Student: The target is the thiosulfate oxidation carrier complex protein SoxZ, from Pseudomonadota: MARPTRILVPKTAKKGEVIEIKTIINHHMETGFRRDDVGRVIPRDIITRFRCTFGGEVVFAMELFTGIAANPFIAFTTVATESGELAFEWEDQNGEVTRATATISVA

The starting minibinder is: MRRTLTAVLVVPPPDEPPRYRVGDREFATLAAAFRYARRLFRGEGLRPDPPQRVNVNGRELYNRRYYR

The predicted pose of the binder on its target:
Amino acid sequence: MARPTRILVPKTAKKGEVIEIKTIINHHMETGFRRDDVGRVIPRDIITRFRCTFGGEVVFAMELFTGIAANPFIAFTTVATESGELAFEWEDQNGEVTRATATISVA
Amino acid sequence: MRRTLTAVLVVPPPDEPPRYRVGDREFATLAAAFRYARRLFRGEGLRPDPPQRVNVNGRELYNRRYYR
């Protein structure tokens, strides 16, 4: 299934400026602890890893567990140093990866 | 982008505190994790520069101003 994403990165920044990056991925984050109307366990289906890289270097990374609500929203700061492309990856428990990118111009 | 040597943030269920993993070790605070990471990478010229703020689903997991 497709996993729509939304990324909010300032289009421009001054060198040395602290910027905030906001991300969301459309994913139901099924915990594996819920049961349906007839008592059957609903299988777990979660995003387990998130990474943001720039020029191949990790800017921010985290692991996600069953306690994260649907459509995970992740925001973090970093320091703008040069223009380029930010790459984002979300990985599920089966190793399937959703990717997105955003660009920033740094003066 | 400024290279940030990020501890892997482990976000447990909402009623538990976050944990920070660097390599095979876990830490209760990001400061401790970055102190360990700096020791591991000092020979490579890397300097960790942790984010100033981290928010997940409206929960502020880290804010440098509150941990100075």

Every structure and outcome here is a prediction, with no binding measurements behind it.

What does L9A, in the binder's second strand, do?

Tutor: It ranks about the same, so the start remains the running best. The starting design has no reliable placement on SoxZ, which leaves no leucine contacts to compare. The small alanine only grazes target M62 and E63.

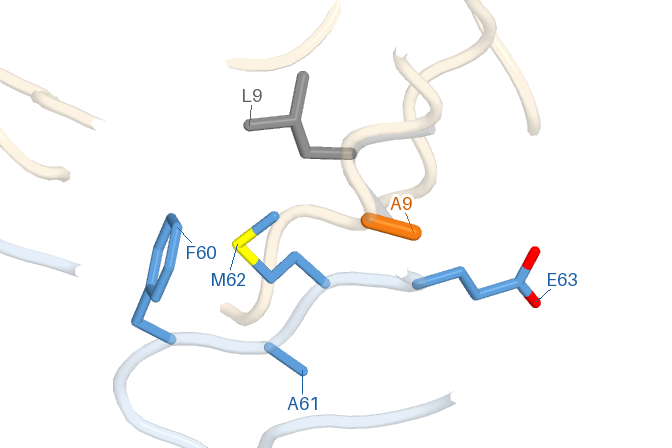
L9A is shown with target F60, A61, M62 and E63, the old side chain in gray, the new one in orange and target residues in blue. Dashes in these pictures mark polar contacts in a single prediction; the text follows the consensus of the predictions, so the two can differ.

Student: And T6S, in the first strand?

Tutor: Predicted affinity hardly moves. Serine keeps the hydroxyl and drops a methyl group, but the binder's position is uncertain with either residue.

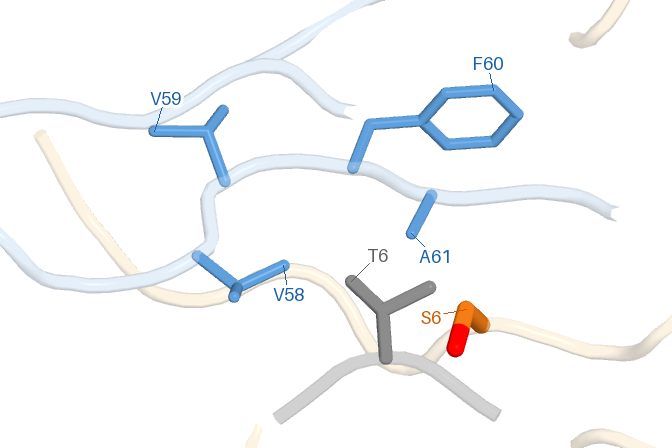
T6S is shown beside target V58, V59, F60 and A61.

Student: What about N57W, in a binder loop?

Tutor: Predicted binding is weaker. A small polar amide becomes a bulky indole, which may be hard to accommodate, though there is no dependable pose in which to check that.

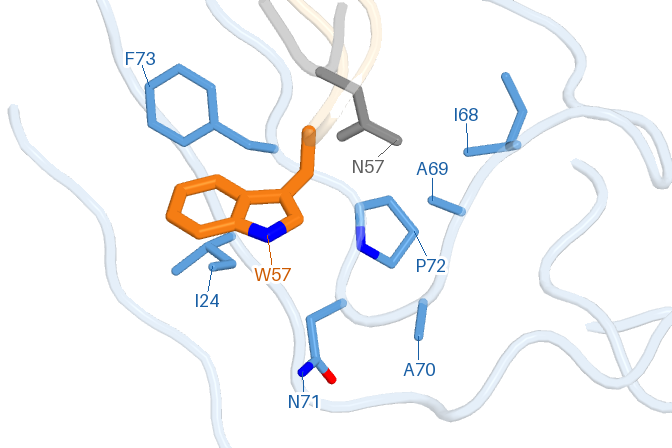
N57W is shown with target I24 and the stretch from I68 to F73.

Student: How does another loop replacement, D49I, fare?

Tutor: It ranks level with the start. Trading a negative charge for a branched hydrophobic side chain leaves the binder without a settled site on the target.

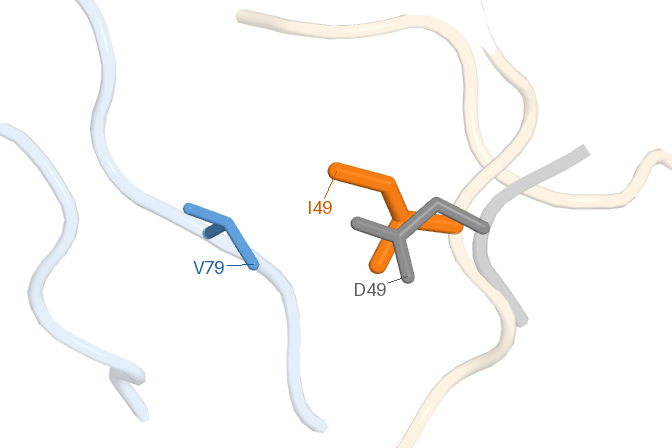
D49I is shown near target V79.

Student: Suppose R21H in the third strand, P51A in a loop and R53Y in the fifth strand come together?

Tutor: That variant ranks lower. It gives up two arginine charges and a proline's backbone restraint. The docking stays unresolved, and no single replacement can be blamed.

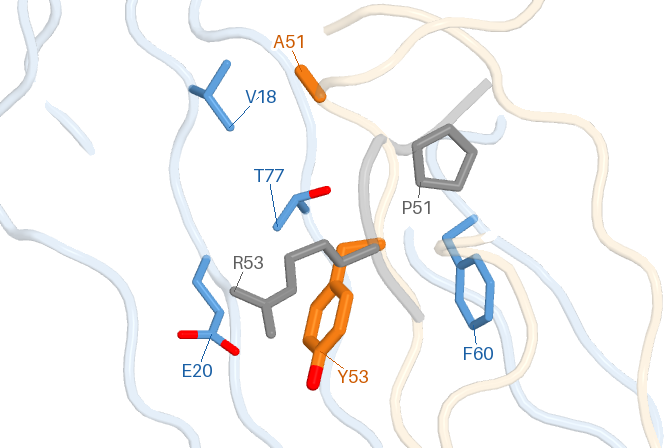
R53Y and P51A are shown with target V18, E20, F60 and T77.

Student: What happens with V56K, in the fifth strand?

Tutor: Predicted affinity falls. Valine is compact, hydrophobic and well suited to strands, whereas lysine is long and charged. That difference may matter, but no trustworthy contacts confirm it.

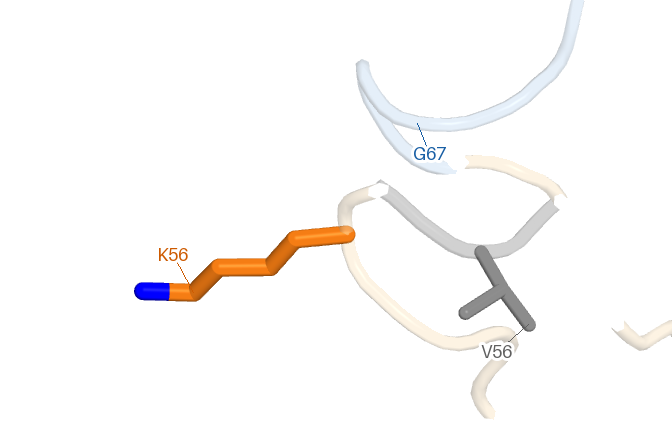
V56K is shown near target G67, with the old binder laid onto the new pose.

Student: And V10R in the second strand, with Q52K in the fifth and G58V in a loop?

Tutor: Together they are expected to reduce affinity. They add positive charge and remove a flexible glycine, but with the placement still uncertain, the cause remains open.

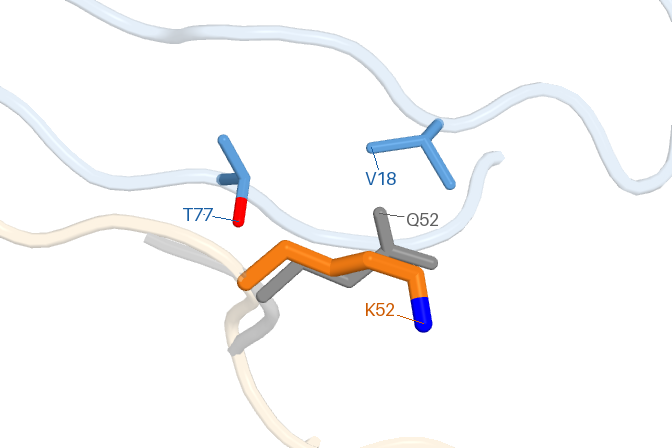
Q52K is shown with target V18 and T77.

Student: What does the combination of L9F, P51R and R53A give?

Tutor: Weaker predicted binding. The second strand gains an aromatic ring, and an arginine effectively moves from binder position 53 to 51 at the cost of a proline. No clear interface emerges to explain the drop.

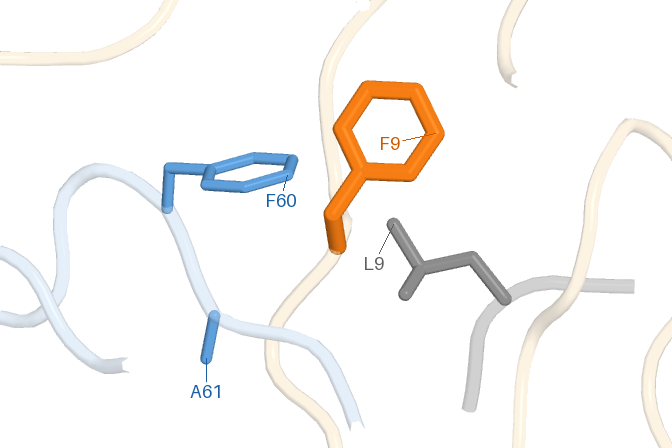
L9F is shown with target F60 and A61, with the old binder laid onto the new pose.

Student: How about N55E, in the fifth strand?

Tutor: The ranking is essentially unchanged, so N55 stays. Binder E55 rests against target F73 and forms a backbone hydrogen bond with target A75, as paired strands do. Its carboxylate also lies near target E20, and that repulsion may offset any benefit.

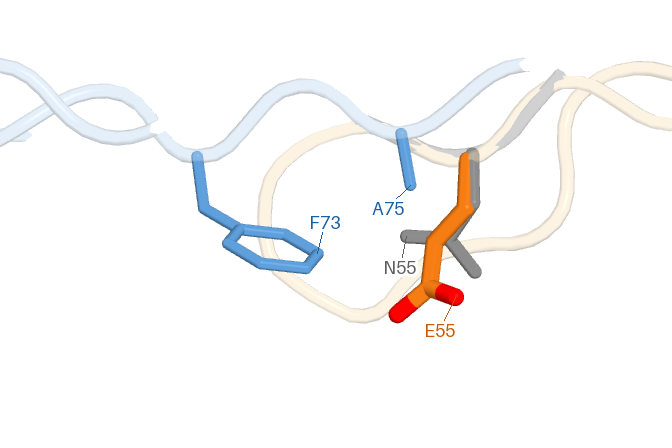
N55E is shown beside target F73 and A75.

Student: And its neighbour, V54Y?

Tutor: It ranks below the start. Tyrosine needs much more room than valine and brings a polar hydroxyl, but the complex is too uncertain to show whether either is the problem.

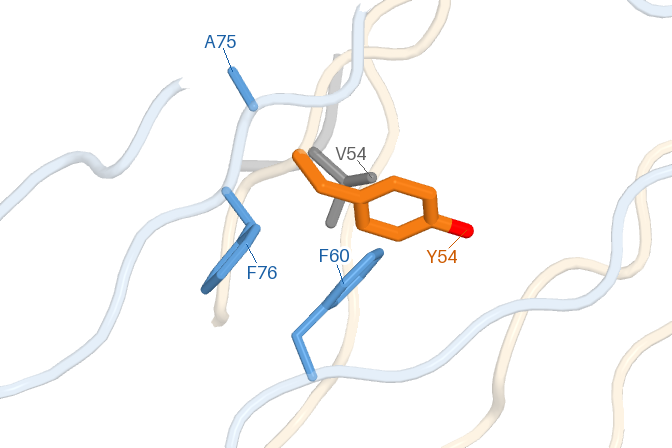
V54Y is shown with target F60, A75 and F76.

Student: Back at binder position 6, what does T6N do?

Tutor: Predicted binding is much the same. An amide replaces threonine's hydroxyl and methyl, and, as with serine, the binder finds no definite position.

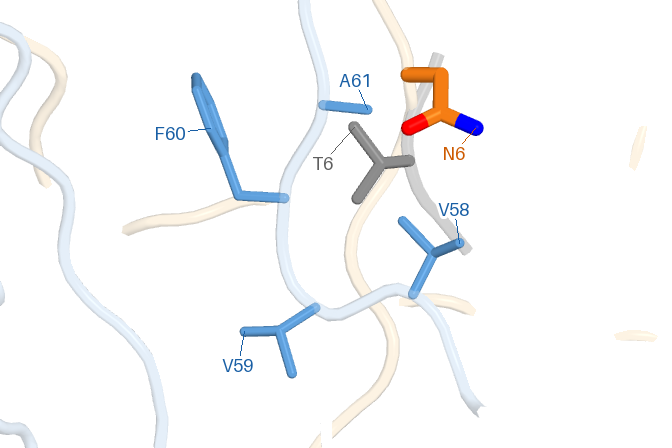
T6N is shown beside target V58, V59, F60 and A61.

Student: What about V54K?

Tutor: It is expected to reduce affinity, and the start is still the running best. There are no reliable contacts to read. Since both tyrosine and lysine do worse, this position may prefer a compact hydrophobic residue.

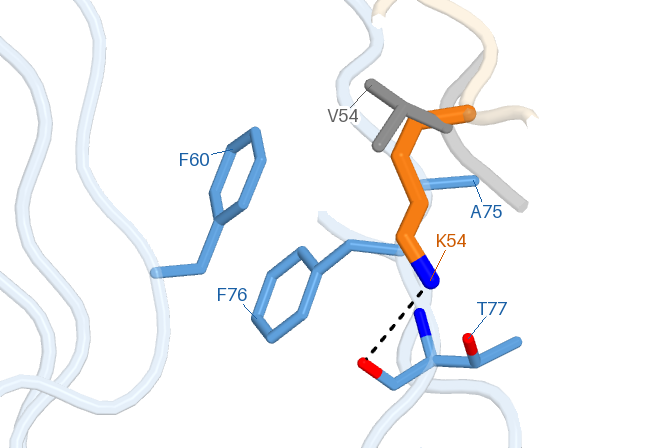
V54K is shown with target F60, A75, F76 and T77.

Student: What does R65S, in the sixth strand, do?

Tutor: Predicted binding is far stronger, and this becomes the running best. The binder now takes a defined position on SoxZ, yet its S65 makes no consistent contact with the target, so direct contacts don't explain the gain. Perhaps the long, charged arginine obstructs docking and the small serine leaves room.

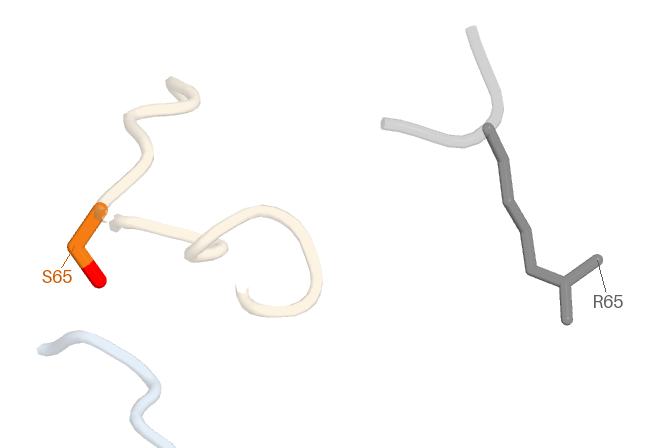
R65S is shown with the old binder laid onto the new pose and no target residue close enough to draw.

Student: With S65 carried forward, how does the loop replacement P50M fare?

Tutor: Predicted affinity falls sharply, so proline stays. Binder P50 sits against target V79, and with methionine the binder no longer docks convincingly. The proline ring probably supplies both a hydrophobic contact and a loop shape that flexible methionine cannot hold.

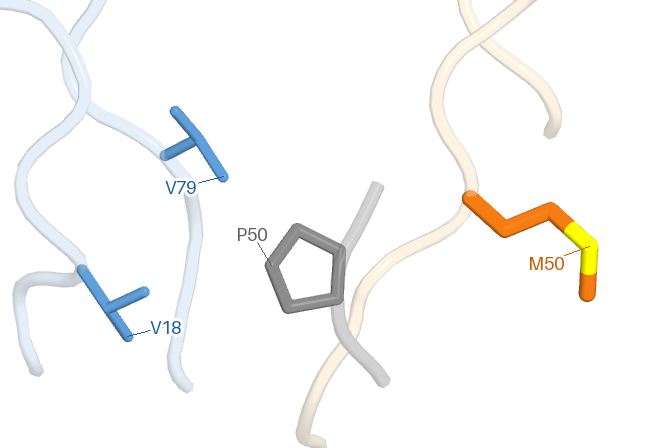
P50M is shown with target V18 and V79, with the variant laid onto the earlier design's pose.

Student: And Q52S, just along the chain?

Tutor: It ranks far lower and is dropped. Binder Q52 hydrogen-bonds to the backbones of target V59 and T77 and lies against F60, bridging two target strands. Serine only brushes T77, and binder R3 also loses its packing against target E57. Serine appears too short to span the gap that glutamine's amide reaches across.

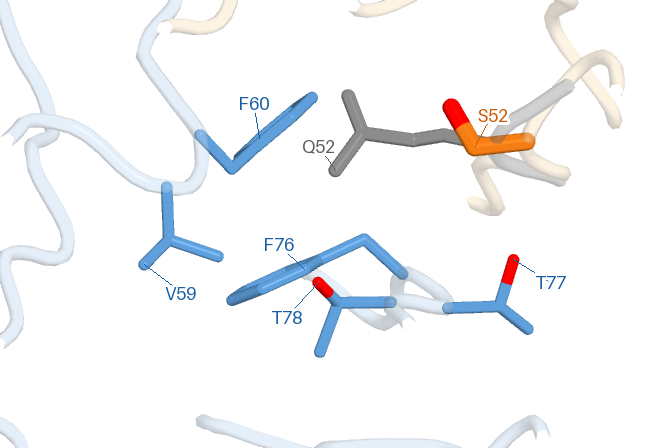
Q52S is shown with target V59, F60, F76, T77 and T78.

Student: What about N57D?

Tutor: Predicted affinity rises, and D57 joins S65 in the running best. Both asparagine and aspartate hydrogen-bond to the backbone of target F73, through their own backbone and their side chain. Elsewhere, binder V10 gains contact with target E63, while binder R3 loses contact with target E57. The local bonds don't explain the gain, since they are unchanged. Given the tryptophan result, a small polar residue seems to fit here, and the charge may help.

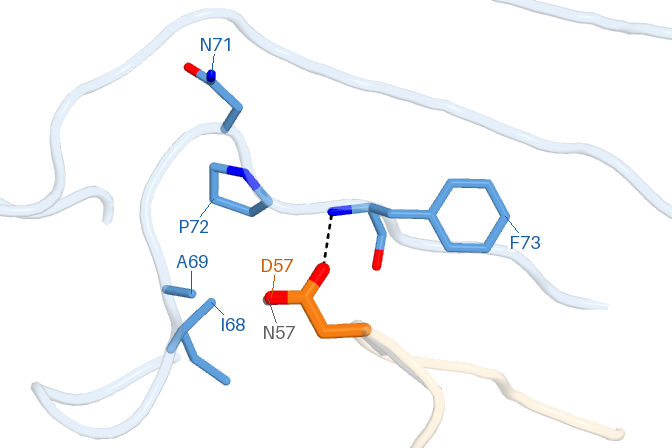
N57D is shown with target I68, A69, N71, P72 and F73.

Student: How does A7I, between the first two strands, compare?

Tutor: Predicted binding is weaker, so alanine stays. Either residue only skims target A61. Binder Y67 gains packing against target T81, but binder T4 loses its hydrogen bonds to target E57 and V58, and binder T6 loses its bond to V58. The bulkier side chain may shift the first strand out of position.

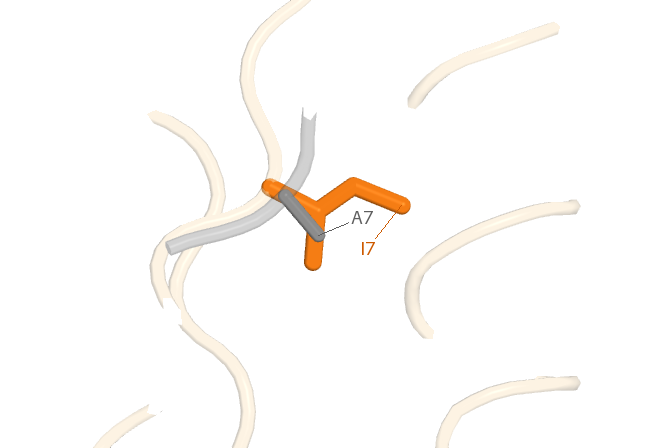
A7I is shown with no target residue close enough to draw.

Student: What comes of M1H at the chain's tip, T4Y in the first strand and V8W in the second, all in one step?

Tutor: The set is expected to enhance affinity, and all three enter the running best. Binder M1 lies against target G55, whereas H1 hydrogen-bonds to target E82. Binder Y4 keeps the bond from its backbone to target E57, and trades threonine's bond to the V58 backbone for packing against E57 and V59.

Binder V8 touches target A61, M62 and E63. W8 keeps A61 and M62 and reaches target R49 and R51, and a broad indole is generally a good partner for arginine. Elsewhere, binder T6 gains contact with target F60. There are apparent costs too: binder R21 comes near the like-charged target R49, and binder V10 and N55 lose their packing against target E63 and F73, respectively. The credit belongs to the set, since no replacement appears alone.

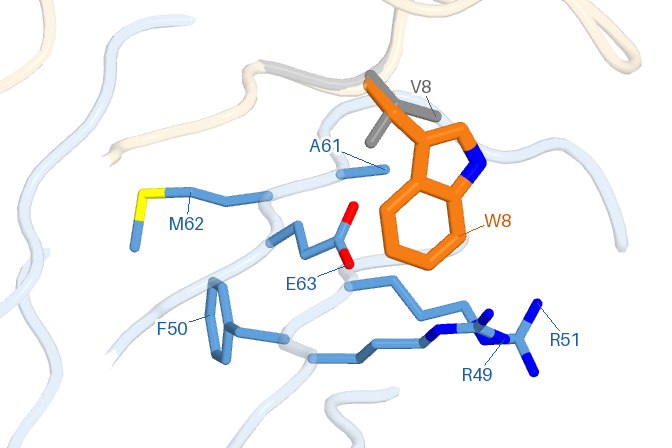
V8W is shown with target R49, F50, R51, A61, M62 and E63.

Student: What does T6S do in this background?

Tutor: Predicted affinity falls steeply, and threonine stays. Binder T6 hydrogen-bonds to the backbone of target V58 and nestles against V58, V59 and F60. Serine bonds to the V59 backbone instead and loses that packing. Binder Q52 gains contact with target F60, but the bond from binder H1 to target E82 disappears.

Threonine's methyl probably fills a hydrophobic spot while helping to orient the hydroxyl. The same replacement is neutral in the starting design, plausibly because there is no settled interface there to lose.

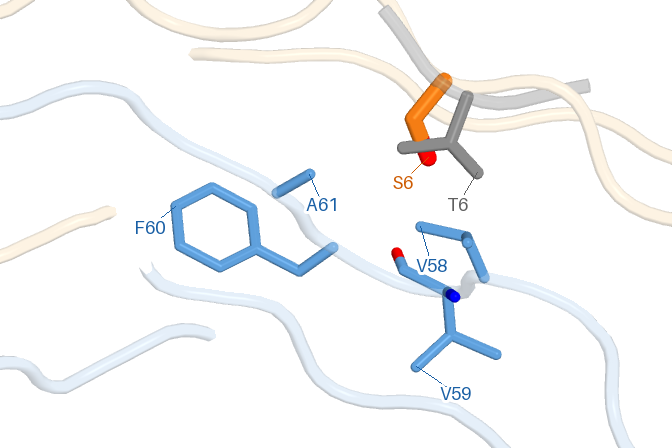
T6S is shown with target V58, V59, F60 and A61.

Student: Which design ranks highest overall?

Tutor: The one carrying M1H, T4Y, V8W, N57D and R65S. It ranks far above the start, and its interface is predicted with confidence. Its sequence is: HRRYLTAWLVVPPPDEPPRYRVGDREFATLAAAFRYARRLFRGEGLRPDPPQRVNVDGRELYNRSYYR

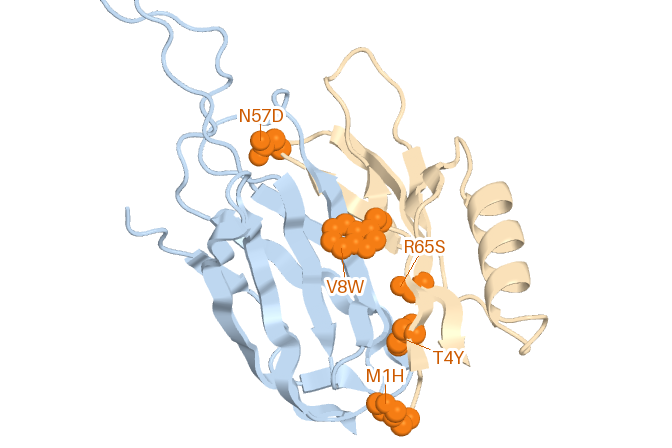
The whole final complex is shown with the target in pale blue, the binder in pale orange and the side chains that differ from the start as orange spheres.

Student: So what does SoxZ want from a binder?

Tutor: The predictions favor backbone pairing along two target strands. Binder L9 and V11 pair with the strand carrying A61 and E63, while binder R53, N55 and D57 pair with target T77, A75 and F73. Hydrophobic side chains accompany that pairing, with binder L9, V11, V54 and V56 covering the patch formed by target F60 and M62.

The clearest side-chain preferences in the binder are threonine at 6, for a hydrogen bond combined with packing; proline at 50, against target V18 and V79; and glutamine at 52, long enough to bridge target backbones. Position 65 strongly favors serine over arginine, and in the final design that serine hydrogen-bonds to the backbone of target V59. Aspartate is preferred at 57, and H1, Y4 and W8 are favored as a group.

The predictions argue against shortening binder residues 6 or 52 to serine, putting methionine at 50, or adding bulk at 7 or 57. They also disfavor lysine at 54 or 56 and tyrosine at 54, although those comparisons come from designs with uncertain placement. At both positions, the favored choice is a compact valine against the target's hydrophobic patch.